# Mutating a minibinder against nitrogen regulatory protein P-II

The target was nitrogen regulatory protein P-II from the Terrabacteria group.

Target sequence: MKLMVFILNKVEVLEDLLREFNTAGIHGATILTSTGMARALHGNDEESPLFGSLRALLDPGREENRTLLLVLRDEQVHAAVSVIQGVVGDLNKPDTGIVFTLPIDLVEGVRK

Starting binder: SAEMTIENFFNVAEEDVDAAIAQSKAIAAVLFAELGFDDPDDETVFSVTREYLPDGRVFLHVRQRRVRRN

Co-folded model of the target and the binder:
């Protein structure tokens, strides 16, 4: 299993993205939305490497973004990236967002 | 004030809705703790929306919003 993290800057395409994920067989997503995060992130020097990077990517100075968290089977990762690129375009462009995956050591409570 | 909203979207069989709601609560609890929204005095707003799909499945939206006060 992989955890995919996608920081979406163009929030207006979120509904299209979720619809296309479902069409591709990706049926679960967690979305983070925050306001005033900078005041809520007390002690950034104590952050874990994973969530420390997530907190930095949640920029409180930008008007809107969304952080999508997807728990994927290994064979779904390429399909998820393809959906993202189809909806938002070239991920290397500055106004699209950032996507990466991490291996998950243990997953409980996910029904296949 | 600061606030964090965590939304979980699922497409599941109707029989799995309760399990998906429980999973979304577990996911949100971990994320709130890691992101500094773990004060027991923080207000939490919880809502669930169901849309029944033509194939008999449920598109489920679980929303949890926590507001840090003062």

All structures and binding effects described here were predicted by computation, and none was measured.

## The binder's first strand and helix

The first mutant, p.Glu3Val/p.Glu34His, left computed binding about level with the starting binder, which remained the reference, the best design so far. Binder Val3 kept the backbone hydrogen bond to target Thr35 but lost the glutamate's packing there. Binder His34 only grazed target Phe51, while binder Arg68 gained a hydrogen bond to the backbone of target Ala40.

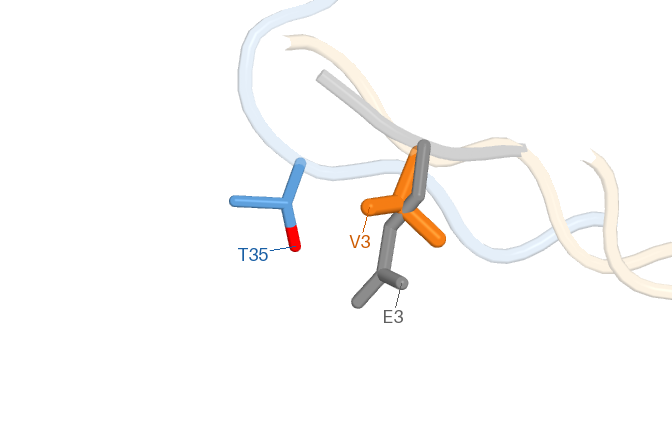
Close-up of p.Glu3Val by target Thr35, with the old side chain gray, the new one orange and target residues blue. In every panel, a dashed line is a polar contact in that particular model; some don't hold up in repeat predictions, and the text doesn't count them.

The mutant p.Glu34Asp/p.Arg68Gln was predicted to be harmless but no improvement, and was not kept. Binder Asp34 merely brushed target Phe51, and binder Gln68 was as marginal against target Ala40 as the arginine had been. Neither position seemed to bear much load.

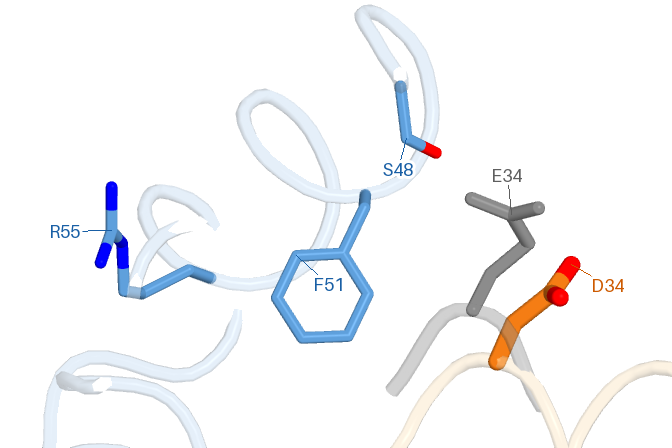
The p.Glu34Asp site with target Ser48, Phe51 and Arg55.

With p.Ile6Val, computed binding hardly moved, and the reference stood. Both side chains, on the binder's first strand, rested against target Leu32, so the isoleucine's extra carbon appeared dispensable.

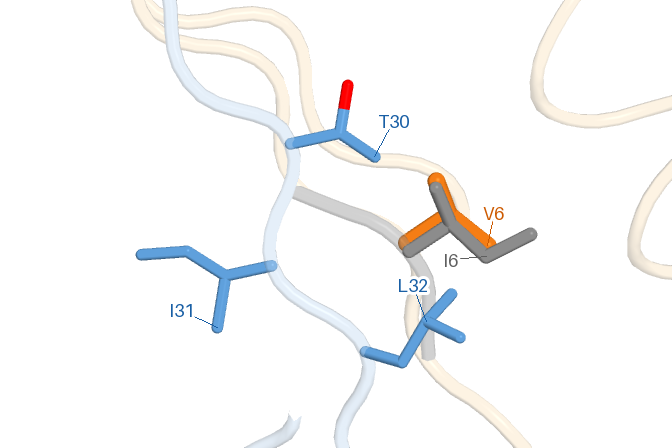
The p.Ile6Val site with target Thr30, Ile31 and Leu32.

The mutant p.Glu3Ser/p.Met4Leu/p.Phe9Arg came out ahead in the prediction and became the reference. Binder Arg9 preserved the phenylalanine's packing against target Leu18 and Ile31 and its backbone bond to Ala29, and added a salt bridge to target Glu15. Arginine plausibly suits this site because its stem can cover nonpolar residues while its tip reaches an acid. However, binder Leu4 also traded target Ser34 and Met37 for Leu32, and binder Ser3 kept only the backbone bond to target Thr35, so credit could not be assigned.

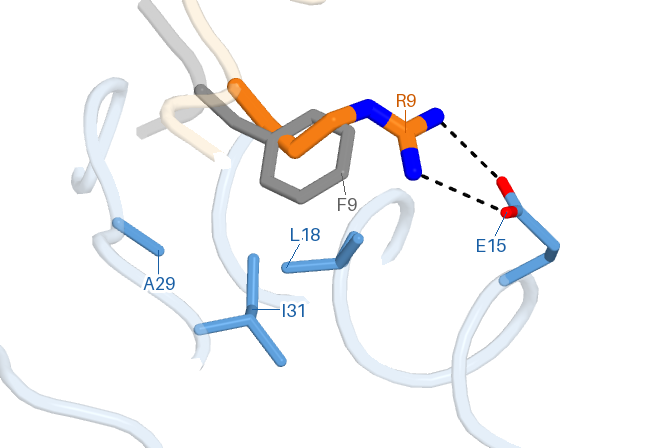
The p.Phe9Arg site with target Glu15, Leu18, Ala29 and Ile31.

The combination p.Ser1His/p.Arg9Leu/p.Leu31Val was predicted to be severely damaging and was discarded. The complex could not be modelled reliably, leaving no new contacts to read. Leucine cannot replace binder Arg9's salt bridge to target Glu15, and valine shortens a helix residue already scarcely reaching target Leu32 and Leu69. Either could have mattered, as could the change at the binder's N-terminus.

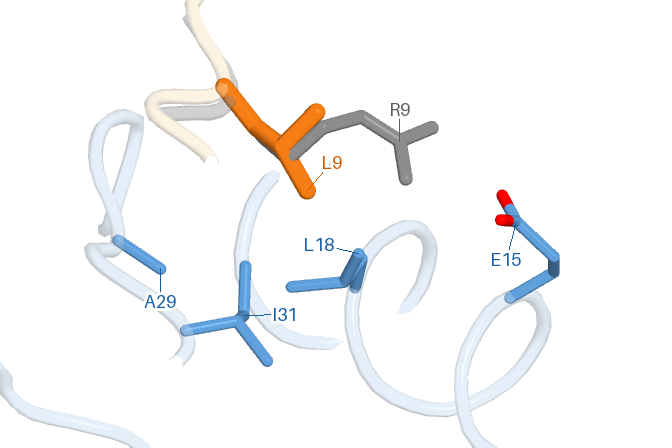
The p.Arg9Leu mutation, overlaid on the reference pose, with target Glu15, Leu18, Ala29 and Ile31.

## The target helix around Asn22

Computed binding rose sharply with p.Phe59Trp, which was carried forward. On the binder's third strand, the phenylalanine had made no lasting contact, whereas tryptophan lay against target Leu18 and Asn22. The larger ring probably bridged a gap to the target helix. As a lone mutation, it could take the credit.

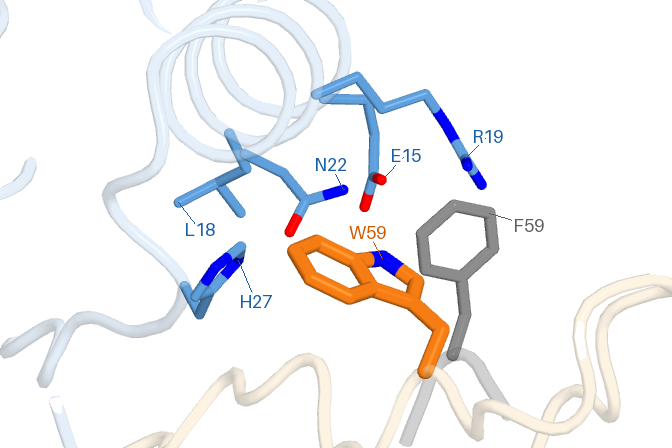
The p.Phe59Trp site with target Glu15, Leu18, Arg19, Asn22 and His27.

The mutation p.Asn11Asp came out behind in the prediction and was dropped. Like the asparagine, binder Asp11 paired with the backbone of target His27, and it added hydrogen bonds to target Asn22 and His27. Elsewhere, binder Leu4, Phe10 and Leu31 lost packing, and binder Arg9 sat near the like charge of target Arg19. These shifts may have outweighed the new bonds.

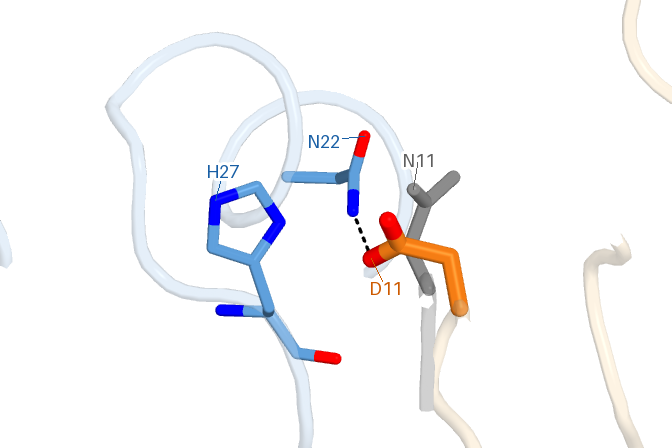
The p.Asn11Asp site with target Asn22 and His27.

## The paired strands and their flanks

For p.Leu4Ala/p.Asn8Gln, computed binding fell steeply, and the reference was unchanged. No trustworthy arrangement of the complex emerged. Binder Leu4 had leaned on target Leu32, and binder Asn8 had hydrogen-bonded to target Thr30. Trimming one and lengthening the other may have disturbed the strand pairing, but their effects were not separated.

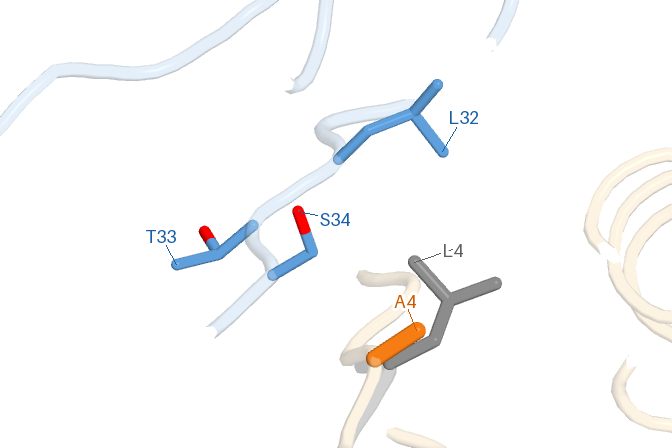
The p.Leu4Ala site with target Leu32, Thr33 and Ser34.

The pair p.Ala2Ser/p.Ile6Asn was expected to hurt badly and was not retained. Binder Ser2 met target Gly36 as alanine had, and binder Asn6 contacted target Leu32, which the isoleucine only skimmed in this reference. Binder Leu4 and Glu34 lost packing. The contacts explained little of so large a drop, though a polar amide against leucine may have been costly to bury.

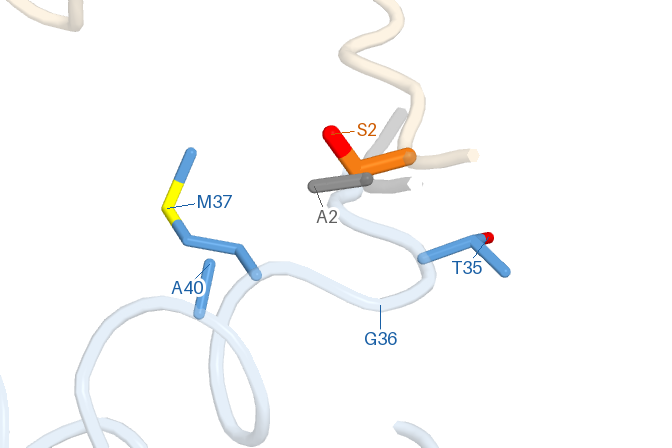
The p.Ala2Ser site with target Thr35, Gly36, Met37 and Ala40.

The mutant p.Phe10Glu/p.Glu34Gly was predicted to be advantageous and took over as the reference. Binder Glu10 exchanged the ring's contact with target Gly28 for a salt bridge to target Arg111, which also gained a hydrogen bond from binder Gln23. At the end of the binder helix, Gly34 gave up the glutamate's contacts with target Ser48 and Leu50 but bonded through its backbone to target Arg55. Either mutation could have driven the gain.

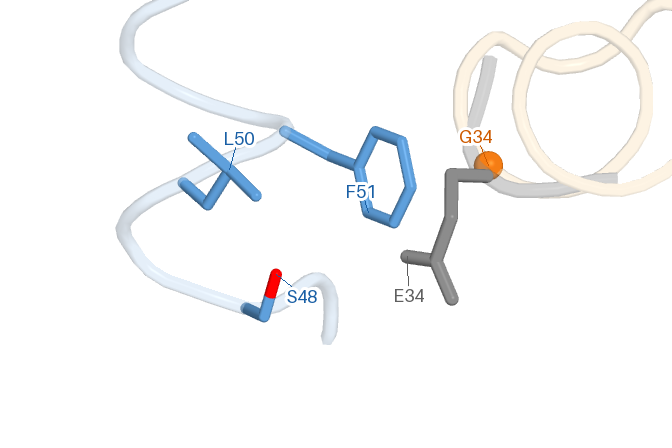
The p.Glu34Gly site with target Ser48, Leu50 and Phe51.

Together, p.Ile6Val/p.Asn11Asp were predicted to be tolerated, without displacing the reference. Binder Val6 settled against target Leu32, while binder Asp11 kept the asparagine's hydrogen bonds but lost its packing against target His27. The aspartate's earlier penalty was not evident, perhaps because the background differed or the valine offset it.

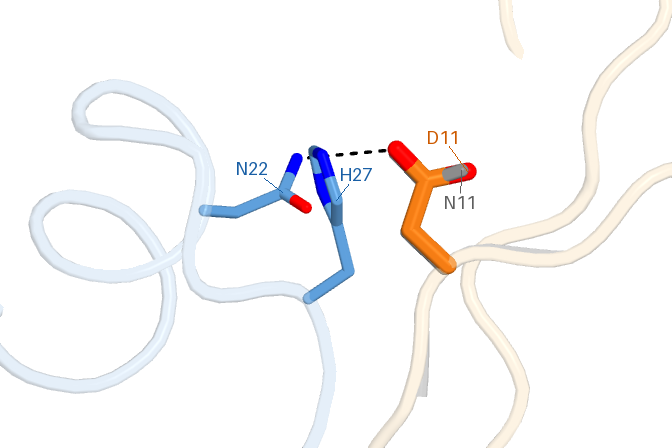
The p.Asn11Asp site with target Asn22 and His27.

Computed binding went up with p.Ile6Val/p.Leu31Phe, and both mutations entered the reference. Binder Val6 again met target Leu32. From the binder helix, Leu31 had only skirted the target, but Phe31 nestled among target Leu32, Phe51, Leu54 and Leu69. Binder Arg68 also gained contact with target Leu41. Since the valine had brought no gain in earlier mutants, the ring filling this hydrophobic patch was the likelier cause.

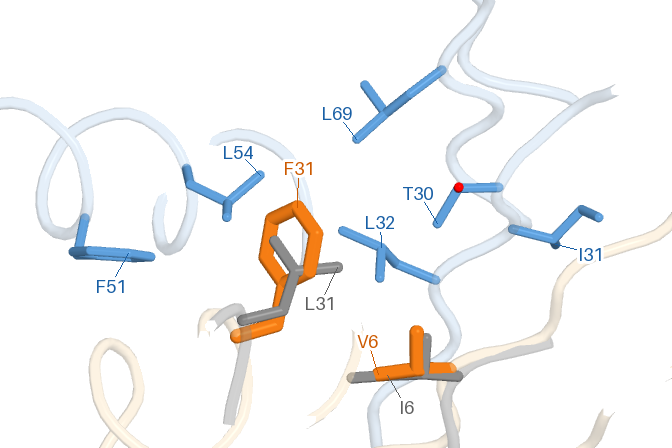
The p.Leu31Phe and p.Ile6Val sites with target Thr30, Ile31, Leu32, Phe51, Leu54 and Leu69.

The single mutation p.Val6Trp was predicted to be harmful, so valine stayed. Binder Trp6 reached target Thr30 as well as Leu32, but binder Phe31 lost target Leu32 and Leu69, and binder Arg9 lost target Ile31. The bulky ring seemed to crowd out its neighbors, and new hydrogen bonds to target Arg55 and Lys112 did not compensate.

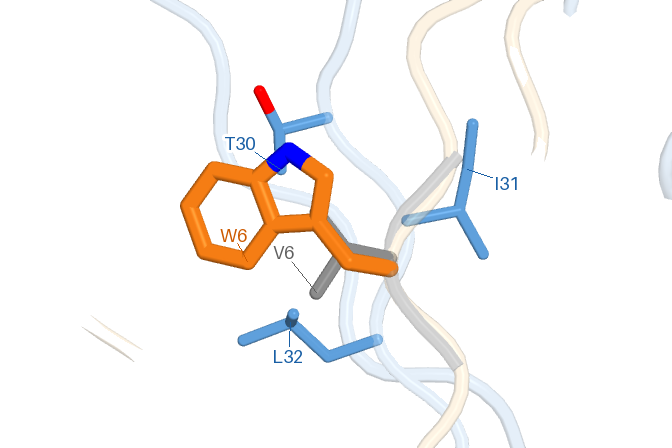
The p.Val6Trp site with target Thr30, Ile31 and Leu32.

## The surface around target Glu15 and Arg19

The mutant p.Asn11Gly/p.Trp59Tyr came out far behind in the prediction and was set aside. Its placement on the target was too uncertain to interpret. In the reference, binder Trp59 covered target Leu18, Arg19 and Asn22 and hydrogen-bonded to Glu15, while binder Asn11 engaged target Asn22 and His27. Shrinking both side chains plausibly uncovered this patch, and glycine may also have loosened the strand.

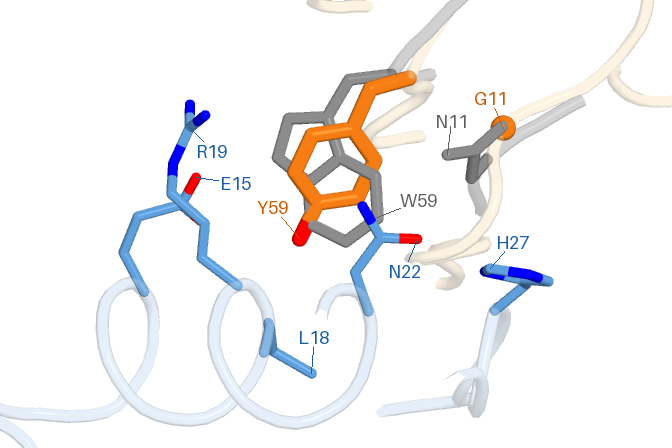
The p.Trp59Tyr and p.Asn11Gly mutations, overlaid on the reference pose, with target Glu15, Leu18, Arg19, Asn22 and His27.

With p.Ser3Gln/p.Ile27Val/p.Glu51Lys, computed binding dropped a long way, and the reference held. Binder Gln3 kept the backbone bond to target Thr35 but lost the serine's additional hydrogen bond, and binder Val27 stayed as peripheral as the isoleucine. On the binder's second strand, Lys51 abandoned the salt bridge to target Arg19, and binder Trp59 lost its bond to target Glu15. The charge reversal was a reasonable suspect, though not isolated.

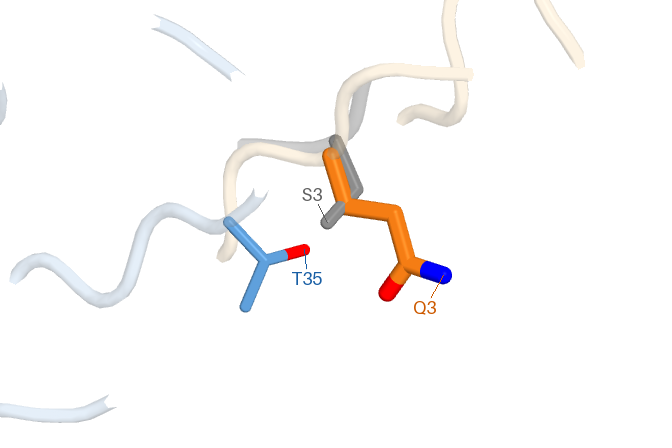
The p.Ser3Gln site with target Thr35.

The double mutation p.Arg9Tyr/p.Glu10Lys was expected to hurt and went no further. Binder Tyr9 still covered target Leu18 and Ile31 but formed no salt bridge to Glu15. Binder Lys10 lost the bridge to target Arg111, from which binder Asp16 and Gln23 also parted. Preserved packing apparently could not make up for the missing charge pairs.

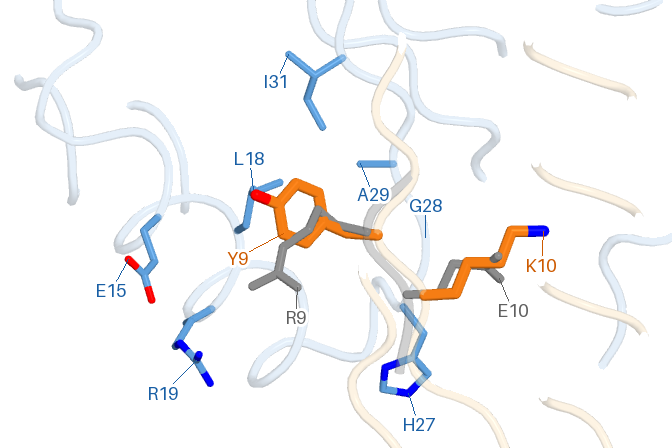
The p.Arg9Tyr and p.Glu10Lys sites with target Glu15, Leu18, Arg19, His27, Gly28, Ala29 and Ile31.

The prediction for p.Val6Leu/p.Arg9Asn was strongly unfavorable, and neither mutation was kept. Binder Leu6 added contact with target Thr30. Binder Asn9 retained target Leu18 and the backbone bond to Ala29 but reached neither Ile31 nor Glu15, and binder Trp59 also lost target Glu15. The short amide probably served this site poorly, although the leucine may have shared the blame.

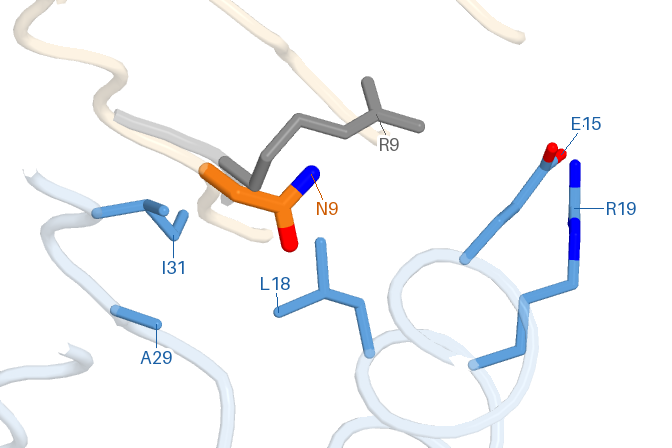
The p.Arg9Asn site with target Glu15, Leu18, Arg19, Ala29 and Ile31.

Computed binding went down with p.Glu51Trp, leaving the reference in place. Binder Glu51 had formed a salt bridge with target Arg19, whereas the tryptophan found no persistent partner, and binder Asn11 lost its hydrogen bond to target Asn22. Together with the lysine mutant, this suggested that the acid mattered, perhaps partly by offsetting the repulsion between binder Arg9 and target Arg19.

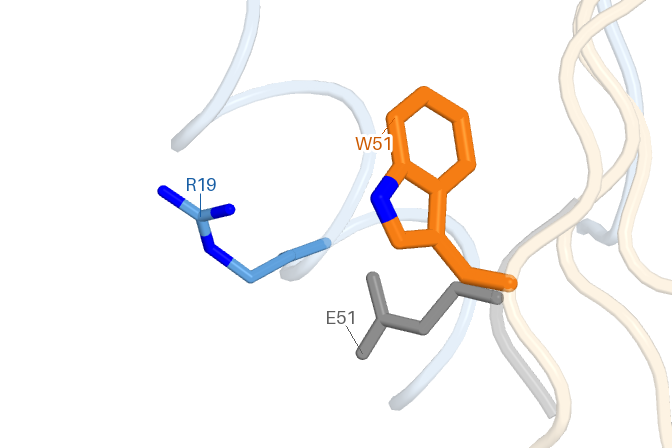
The p.Glu51Trp site with target Arg19.

## The whole interface

The best design was the last reference, carrying p.Glu3Ser/p.Met4Leu/p.Ile6Val/p.Phe9Arg/p.Phe10Glu/p.Leu31Phe/p.Glu34Gly/p.Phe59Trp. It came out far ahead of the starting binder in the prediction, with a confidently modelled interface.

Final binder: SASLTVENRENVAEEDVDAAIAQSKAIAAVFFAGLGFDDPDDETVFSVTREYLPDGRVWLHVRQRRVRRN

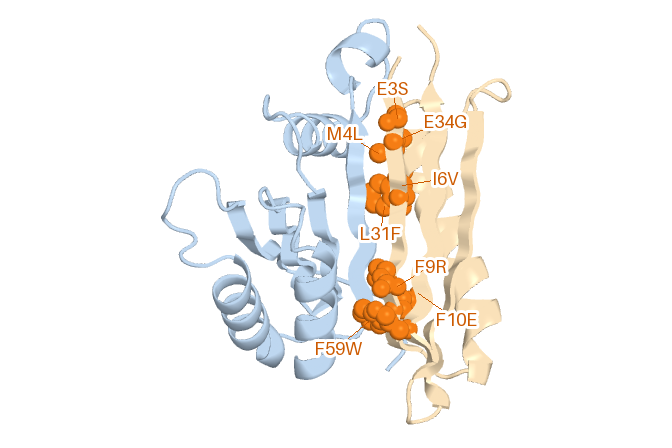
The whole final complex, with the target pale blue, the binder pale orange and side chains that differ from the start as orange spheres.

The predictions favored a binder strand, residues 3 to 11, paired through its backbone with the target from Thr35 to His27. Along it, they favored a compact hydrophobic residue at binder position 6 against target Leu32, and retained asparagines at 8 and 11 facing target Thr30 and Asn22. On the flanks, they favored tryptophan at binder position 59 over target Leu18 and Asn22, and probably phenylalanine at 31 among target Leu32, Phe51, Leu54 and Leu69.

They also favored matched charges: binder Arg9 for target Glu15, binder Glu10 for target Arg111, and binder Glu51 for target Arg19, although only position 51 was mutated alone. Changes to avoid, on these predictions, were tryptophan at binder position 6 and loss of the acid at 51. Less certainly, because other mutations came with them, so were replacing Arg9, reversing the charge at 10, placing a polar residue at 6, and shrinking binder residues 4, 11, 31 or 59.